Target: DNA-binding protein from Enterobacterales, possibly a single domain of it.

Target sequence (residues written without a prefix): MATMIKKGAGIKLPDCPIVFYLPQPSLSLTDYAAQTGQTERAVRQQADNNQLVLMKEKAGRERRVNMVYLLLSAYEEAQEALSQKVK

Starting antibody Fv (heavy chain H:, light chain L:, each numbered sequentially): VH: EVQLVESGGGLVQPGGSLRLSCAASGFTLSLNEMHWVRQAPGKGLEWVAYIFTYQDQISYADSVKGRFTISADTSKNTAYLQMNSLRAEDTAVYYCARESVIFGIGRPFAVTRVIAYWGQGTLVTVSS VL: DIQMTQSPSSLSASVGDRVTITCRASQSISNYLAWYQQKPGKAPKLLIYSASSLQSGVPSRFSGSRSGTDFTLTISSLQPEDFATYYCQQYFTTPYTFGQGTKVEIK

Predicted structure:
């Protein structure tokens, strides 16, 4: 579980390259639901309504969550939060 | 900090063309869904278009299809709205806006995507 | 296209009043509903997303709720800085659509 850094904690992101280990570049909707503690129905709805970025797939292939995009988005959100003063 | 700065608005005659720019800073444009939303003087908000270059997705409102083209130059971190065949009803303040991915706290760890950042707008006036 | 019908078109209220604004979707949009505040000459500001989730930095007097296709924005105790126009927006599917707005005026 990631812990949000409170205002005034004095923690900065490193000034060096950060390497993340991502075991799988994509997850099925079922596995994503399990990992996030959501129902499959909720995750399917998120996929249907463009709330999740999916892997580009050929017709007829199962939908898969793009875990690389989620990592990049989470990292950017963290950088934005640190660049803004947290009230 | 996230900033969006629109430019390129002005006065143009009906049938004319204009290109709006949205200069983005503090985030990577290609990782974020970018929108144009307009507001005619004294009227409500009307969604116009979006571009999401990460997935090569573009969509337009019916009122502007065939006349407006949304694009992005990721090397300049800038989105554009090319407006052709302008009509009086296109007169509006045009806002550039960005979706945010909002990550839930705790379980379930759900995400949602919603427009959360707006520029200050650029005025387009179409009249003789 | 999904139409968002917002009511009332305008209202007058006193500081301290409880204010309720409603928005009805022409079809199911699940919880993909946002509320925005717009002051004269300014860009809209996100208040509520996912029908009921409060955006960071927004005062707790703002709340949102859903009953089927009916959505409500409530200001529990109106403050002078809440004088603005409020818009709902569905983001269930394109074209994304806004309600026509509700202007809140201080009596």
């Amino acid at each position: 579980m990631a812990t949000m850094i409170k205002k005034g904690a004095g923690i900065k992101l490193p000034d060096c390259p950060i390497v993340f280990y991502l075991p799988q570049p994509s997850l099925s909707l079922t596995d994503y639901a399990a990992q996030t503690g959501q129902t499959e129905r909720a995750v399917r709805q998120q996929a249907d309504n463009n709330q999740l970025v999916l892997m580009k797939e050929k017709a007829g292939r199962e939908r898969r969550v793009n875990m690389v995009y989620l990592l990049l988005s989470a990292y950017e959100e963290a950088q934005e939060a640190l660049s803004q003063k947290v009230k | 900090e996230v900033q969006l700065v629109e430019s390129g608005g002005g006065l143009v005659q009906p049938g004319g063309s204009l290109r709006l720019s949205c200069a983005a800073s503090g985030f990577t444009l290609s990782l974020n869904e970018m929108h144009w939303v307009r507001q005619a003087p004294g009227k409500g908000l009307e969604w116009v278009a979006y571009i999401f270059t990460y997935q090569d997705q573009i969509s337009y409102a019916d009122s502007v299809k065939g006349r407006f083209t949304i694009s992005a130059d990721t090397s300049k971190n800038t989105a554009y709205l090319q407006m052709n065949s302008l009509r009086a009803e296109d007169t509006a303040v045009y806002y550039c806006a960005r979706e945010s991915v909002i990550f839930g706290i705790g379980r379930p760890f759900a995400v949602t995507r919603v427009i959360a950042y707006w520029g200050q707008g650029t005025l387009v006036t179409v009249s003789s | 296209d999904i139409q968002m019908t917002q009511s009332p078109s305008s209202l007058s209220a006193s500081v301290g009043d409880r204010v309720t604004i409603t928005c009805r979707a022409s079809q199911s949009i699940s919880n993909y509903l946002a509320w925005y505040q717009q002051k004269p000459g300014k860009a809209p500001k996100l208040l509520i997303y996912s029908a009921s989730s409060l955006q960071s930095g927004v005062p707790s007097r703002f709340s949102g709720s859903r009953s089927g296709t009916d959505f409500t924005l409530t200001i529990s105790s109106l403050q002078p800085e809440d004088f603005a126009t409020y818009y709902c927006q569905q983001y269930f599917t394109t074209p994304y659509t806004f309600g026509q707005g509700t202007k809140v005026e201080i009596k």

All structures here are computed, and every effect on binding is a judgment drawn from a modelled interface rather than a measurement.

## Variant 1: H:T28H + H:R98N

In the starting design, which is the first reference, the backbone of H:T28 in CDR-H1 hydrogen-bonds to E76. H:R98 in CDR-H3 forms a salt bridge with E80. The pair of replacements is predicted to disfavor complex formation.

H:H28 keeps the backbone bond and adds a side-chain bond to E76, but H:N98 makes no lasting contact. The lost charge pair may outweigh the new bond, and neither replacement is kept.

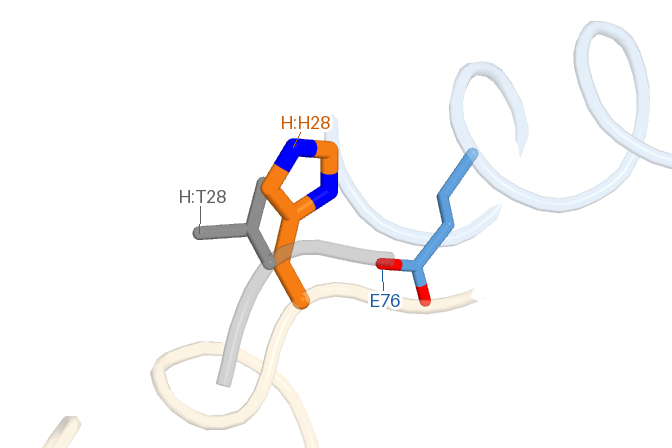
H:T28H beside target E76, with the old side chain in gray, the new one in orange and the target in blue. These views use one predicted model apiece and draw its polar contacts as dashes; the discussion ignores those that don't recur across predictions.

## Variant 2: H:F103L + H:A110N + H:R113L + L:F92Y

In CDR-H3, H:F103 rests on S73 and A74, H:A110 grazes Q38 and Q46, and H:R113 lies against Q51 while hydrogen-bonding to it and to the N50 backbone. L:F92 in CDR-L3 contacts N49 through packing and a backbone bond. The computed binding call for this set is a large loss.

No reliable pose emerges, so the new contacts are unknown. Leucine cannot supply arginine's side-chain hydrogen bonds, which makes H:R113L one suspect among the four. The reference stands.

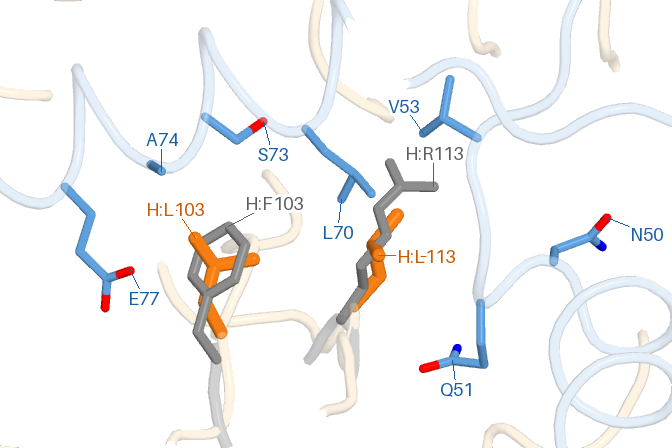
H:R113L and H:F103L, shown with target N50, Q51, S73 and A74.

## Variant 3: H:L31N + H:P108L

H:L31 in CDR-H1 sits against Y69 and L72, and its backbone bonds to Y69. H:P108 in CDR-H3 leans on Q38. This variant is predicted to engage the target far less strongly than the reference does.

Its placement is too uncertain to read contacts from. A polar amide may suit the greasy Y69/L72 patch poorly, or losing proline may loosen the loop. Both replacements are dropped.

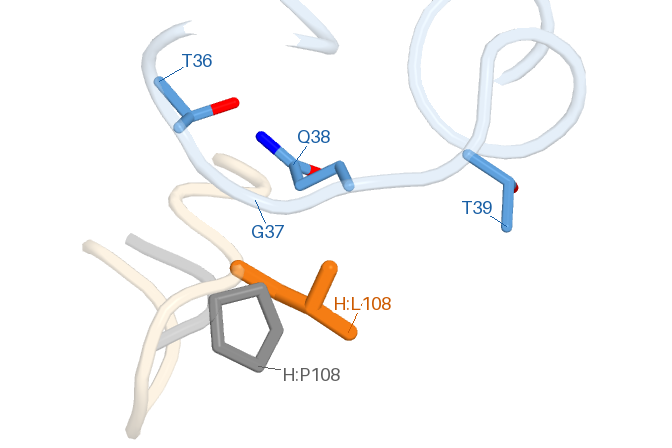
H:P108L near target T36, G37 and Q38, with the variant laid onto the reference pose.

## Variant 4: H:N32H + H:V111Y

H:N32 in CDR-H1 hydrogen-bonds to E76, while H:V111 in CDR-H3 only brushes Y32, Q46, Q51 and L52. Against the reference, this pair wins on predicted binding.

H:H32 keeps the bond to E76 and also presses against it. H:Y111 reaches L52 and L70 and hydrogen-bonds to the V53 backbone. Nearby, H:F103 gains L70, and the H:F109 backbone switches its bond from T36 to Y32. Tyrosine seems to fill a hydrophobic space that valine leaves open, though histidine may contribute too. This becomes the reference.

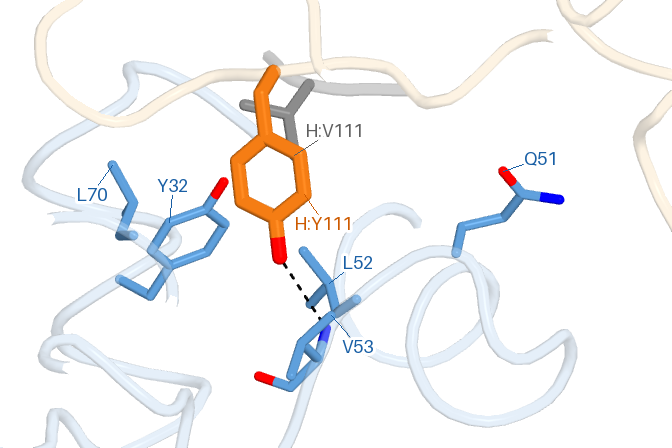
H:V111Y among target Y32, Q51, L52, V53 and L70.

## Variant 5: H:L29F + H:G104N

Neither H:L29 in CDR-H1 nor H:G104 in CDR-H3 has a stable contact with the target. After these replacements, the binder is predicted to bind more tightly.

The new residues also make no stable contact. H:T28 gains a side-chain bond to E76, while H:F103 loses E77 and H:F109 loses M67. These shifts do not clearly explain the gain, which may come from loop shape. Both replacements carry forward into the new reference.

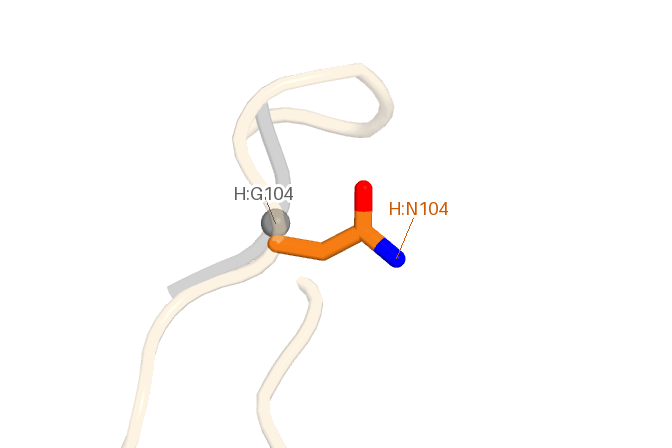
H:G104N, with no target residue close enough to be drawn.

## Variant 6: H:A116G + L:N31S

H:A116 in CDR-H3 and L:N31 in CDR-L1 both lack a steady partner on the target. Replacing them is expected to leave complex formation about unchanged.

Glycine and serine find no partner either, and H:V101 slips off Y69. These sites seem to tolerate smaller residues. The reference stays.

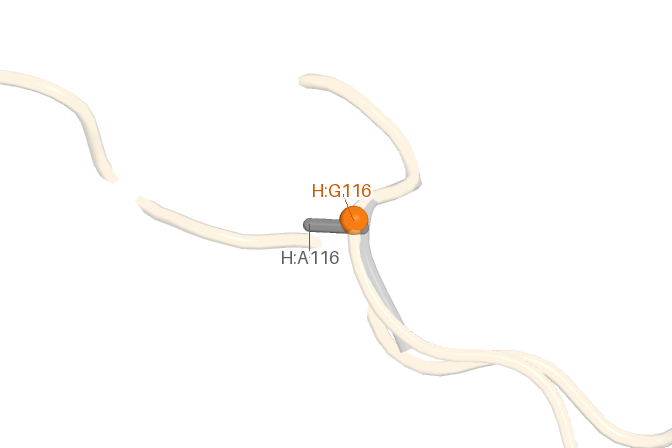
H:A116G, with no target residue within drawing range.

## Variant 7: H:H32N + H:Y111V

This restores two starting residues. H:H32 bonds to and rests on E76, and H:Y111 covers L52 and L70 while bonding to the V53 backbone. The predicted effect on binding is a large loss.

H:N32 bonds to Y69 and E76 but no longer packs on E76, and H:V111 retains only L70. New hydrogen bonds from H:Y54, H:T112 and H:R113 apparently do not compensate. This supports the pair from variant 4 without separating its members, and both stay in the reference.

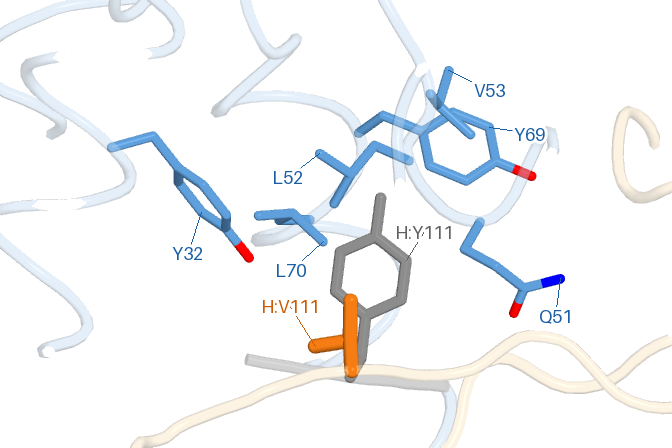
H:Y111V, shown with target L52, V53, Y69 and L70.

## Variant 8: H:G26H + H:F103K

H:G26 in CDR-H1 just reaches E80, and H:F103 lies across L70, S73 and A74. The variant is expected to engage the target about as strongly as the reference.

H:H26 remains marginal. H:K103 hydrogen-bonds to S73 and forms a salt bridge with E77. This stretch of helix offers both nonpolar surface and an acid, so charge pairing may stand in for ring packing. The reference is unchanged.

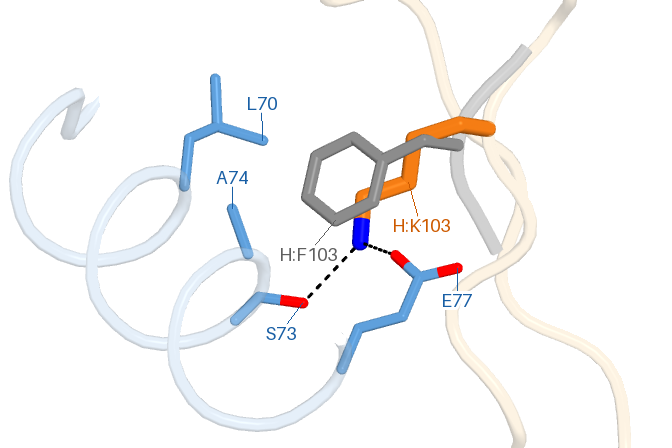
H:F103K facing target L70, S73, A74 and E77.

## Variant 9: H:Q55V + H:F109G + H:A116G + L:N31S

H:Q55 in CDR-H2 touches V53 and bonds to the L54 backbone. H:F109 packs against L70 and bonds to Y32 through its backbone. H:A116 and L:N31 have no regular contact. Compared with the reference, this set comes out ahead on computed binding.

H:V55 only skims V53 and L54, and H:G109 keeps the bond to Y32. H:R107 gains a bond to the G37 backbone, and the H:R113 backbone gains one to Q51. Glycine may let the loop settle more favorably. Since H:A116G + L:N31S was neutral in variant 6, the gain probably involves H:Q55V, H:F109G or both. All four enter the reference.

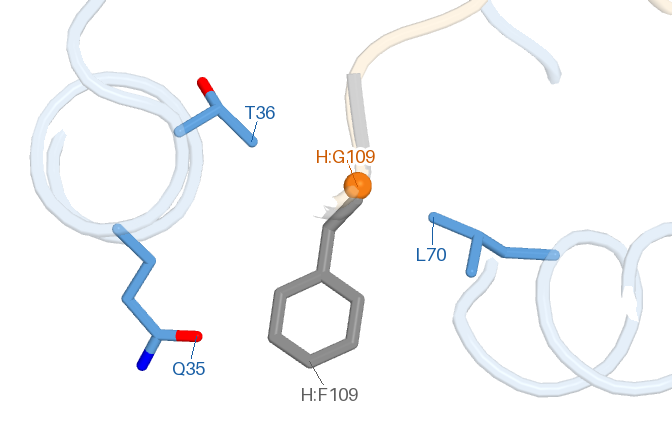
H:F109G near target Q35, T36 and L70.

## Variant 10: H:A110F + H:R113S

H:A110 sits on T36. H:R113 lies along Q51 and hydrogen-bonds to the backbones of N50 and Q51. With these replacements, the binder is expected to bind far more loosely.

H:F110 contacts Q38 instead, H:S113 holds nothing steadily, and H:R107 loses G37. Serine is probably too short to reach arginine's partners, and the bulky ring may also displace the loop. Neither is kept.

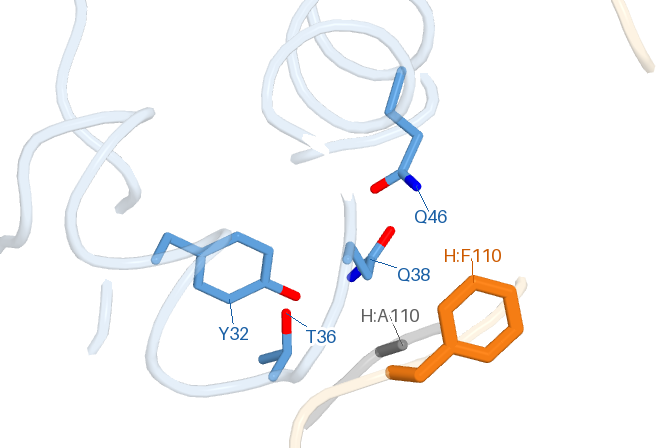
H:A110F, shown with target Y32, T36, Q38 and Q46.

## Variant 11: H:V55Q + H:G109F + H:A110P + H:Y111V

H:V55 is at the edge of V53 and L54, the H:G109 backbone bonds to Y32, and H:A110 rests on T36. H:Y111 contacts L52, Y69, L70 and the V53 backbone. Together, the replacements are predicted to weaken complex formation.

H:Q55 recovers its earlier contacts, but H:F109 and H:P110 have no steady ones, and H:V111 again keeps only L70. The contacts lost in CDR-H3 plausibly outweigh the recovery in CDR-H2. The reference holds.

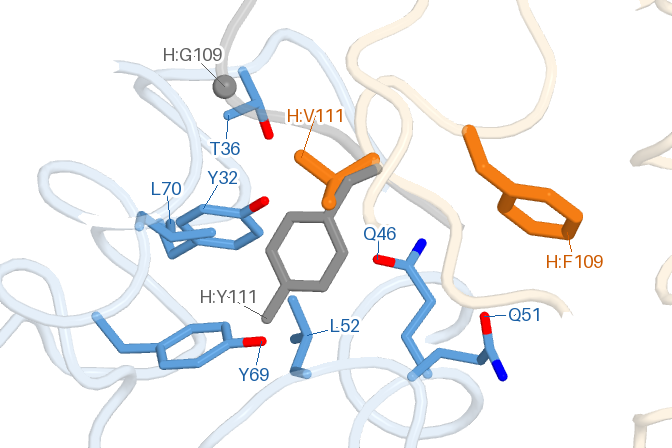
H:Y111V and H:G109F with target Y32, T36, L52, Y69 and L70.

## Variant 12: H:Y111F + L:Y91F

Each replacement removes a hydroxyl. H:Y111 bonds to the V53 backbone and packs on L52, Y69 and L70. L:Y91 in CDR-L3 rests on Q51 and bonds to it through its backbone. The modelled binding call is a loss.

H:F111 still covers L52 and L70 and adds Q51, but loses Y69 and the V53 bond. L:F91 keeps only its backbone bond, and H:R107 and H:R113 each give up a hydrogen bond. The H:Y111 hydroxyl may anchor the loop, though the light-chain change could share responsibility. Both tyrosines stay.

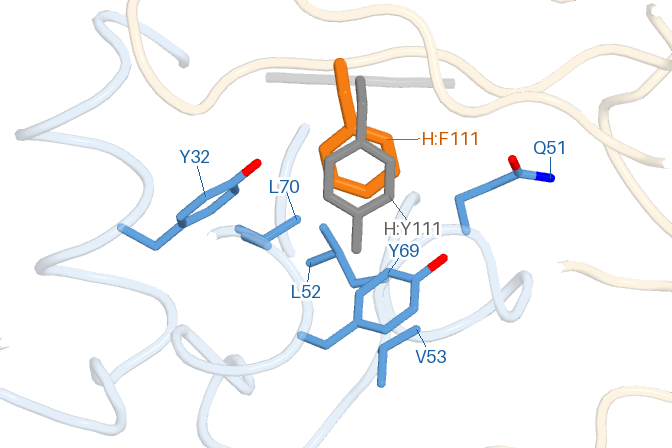
H:Y111F beside target Q51, L52, V53, Y69 and L70.

## Variant 13: H:F27E + H:L31I + H:R113I + L:S30M

H:F27 in CDR-H1 grazes E76, and L:S30 in CDR-L1 grazes Q45. H:L31 nestles against Y69, L72 and E76, while H:R113 holds N50 and Q51. The variant is predicted to engage the target much more weakly than the reference.

The model settles on no trustworthy pose. Isoleucine cannot make arginine's side-chain bonds, its branching may fit poorly at H:31, and H:E27 puts an acid near E76. Any of these could matter, and the set is discarded.

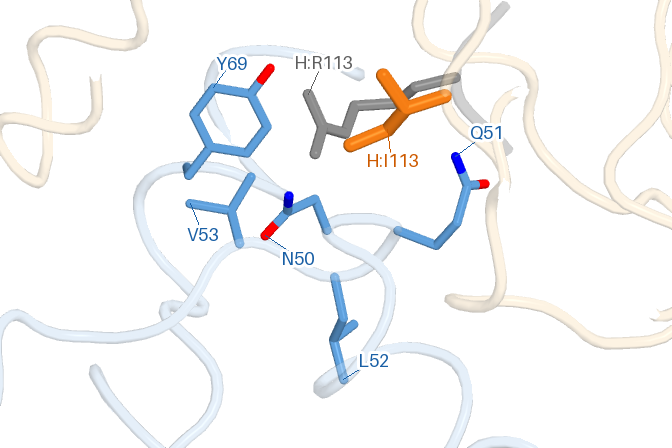
H:R113I near target N50, Q51, L52 and V53.

## Variant 14: H:A110P + H:Y111K

H:A110 contacts T36, and H:Y111 occupies the L52/Y69/L70 patch with its bond to V53. Against the reference, this pair loses on predicted binding.

H:P110 moves onto L52 and L70, while H:K111 finds no stable partner. H:Y54, H:F103 and H:R107 also lose contacts. Lysine's charge seems ill suited to this nonpolar patch, and proline may reshape the loop. The reference is retained.

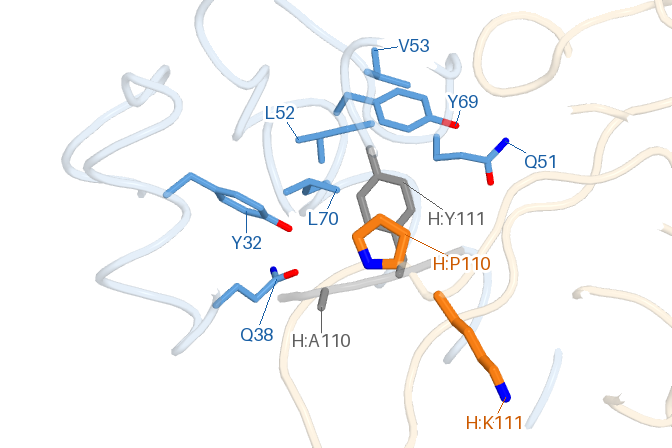
H:Y111K and H:A110P, shown with target Y32, L52, V53, Y69 and L70.

## Variant 15: H:Q57P + H:G109P

H:Q57 in CDR-H2 lightly touches N50, and the H:G109 backbone bonds to Y32. After these replacements, the binder is predicted to bind much more loosely.

H:P57 has no lasting contact, and H:P109 loses Y32 and merely brushes T36 and Q38. Proline restricts the backbone and lacks an amide hydrogen, so it could disturb either loop. Neither replacement is kept.

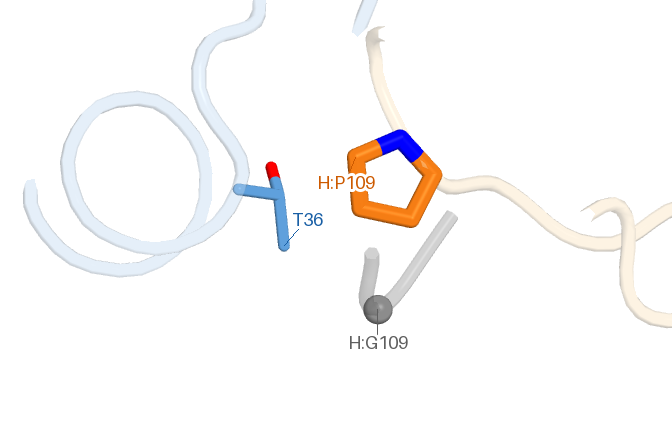
H:G109P near target T36, with the reference binder laid onto the variant's pose.

## The best design and what the target favors

Variant 9 is the best overall. It carries H:L29F + H:N32H + H:Q55V + H:G104N + H:F109G + H:V111Y + H:A116G + L:N31S. Its interface is confidently modelled, and it is predicted to bind far better than the starting design.

Final sequence: VH: EVQLVESGGGLVQPGGSLRLSCAASGFTFSLHEMHWVRQAPGKGLEWVAYIFTYVDQISYADSVKGRFTISADTSKNTAYLQMNSLRAEDTAVYYCARESVIFNIGRPGAYTRVIGYWGQGTLVTVSS VL: DIQMTQSPSSLSASVGDRVTITCRASQSISSYLAWYQQKPGKAPKLLIYSASSLQSGVPSRFSGSRSGTDFTLTISSLQPEDFATYYCQQYFTTPYTFGQGTKVEIK

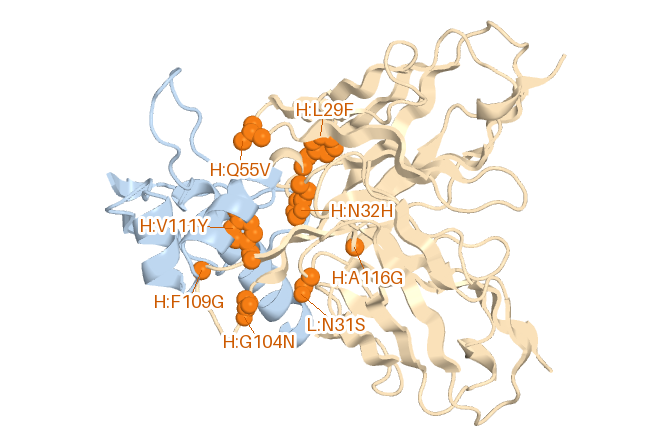
The whole final complex, with the target in pale blue, the binder in pale orange and side chains that differ from the start as orange spheres.

Because every variant combines replacements, preferences at single positions are inferences. The predictions favor tyrosine at H:111, with its ring on L52, Y69 and L70 and its hydroxyl at the V53 backbone. They also favor arginine at H:113 to hold N50 and Q51, alongside the light-chain aromatics L:Y32, L:Y91 and L:F92, which cover Q45, N49 and Q51.

Along the helix bearing Y69 and E76, the favored residues are leucine at H:31 for packing, and threonine at H:28 and histidine at H:32 for hydrogen bonds to E76. H:F52 and H:Y54 supply rings against V53 and Y69. H:103 appears to accept either phenylalanine or a lysine that reaches E77. Small residues at H:109 and H:110 seem to suit Y32 and T36, with H:R107 bonding to G37.

The changes to avoid are those seen in variants with weaker predicted binding: valine, phenylalanine or lysine at H:111, short or aliphatic residues at H:113, replacement of H:L31 or H:R98, and proline at H:57, H:109 or H:110.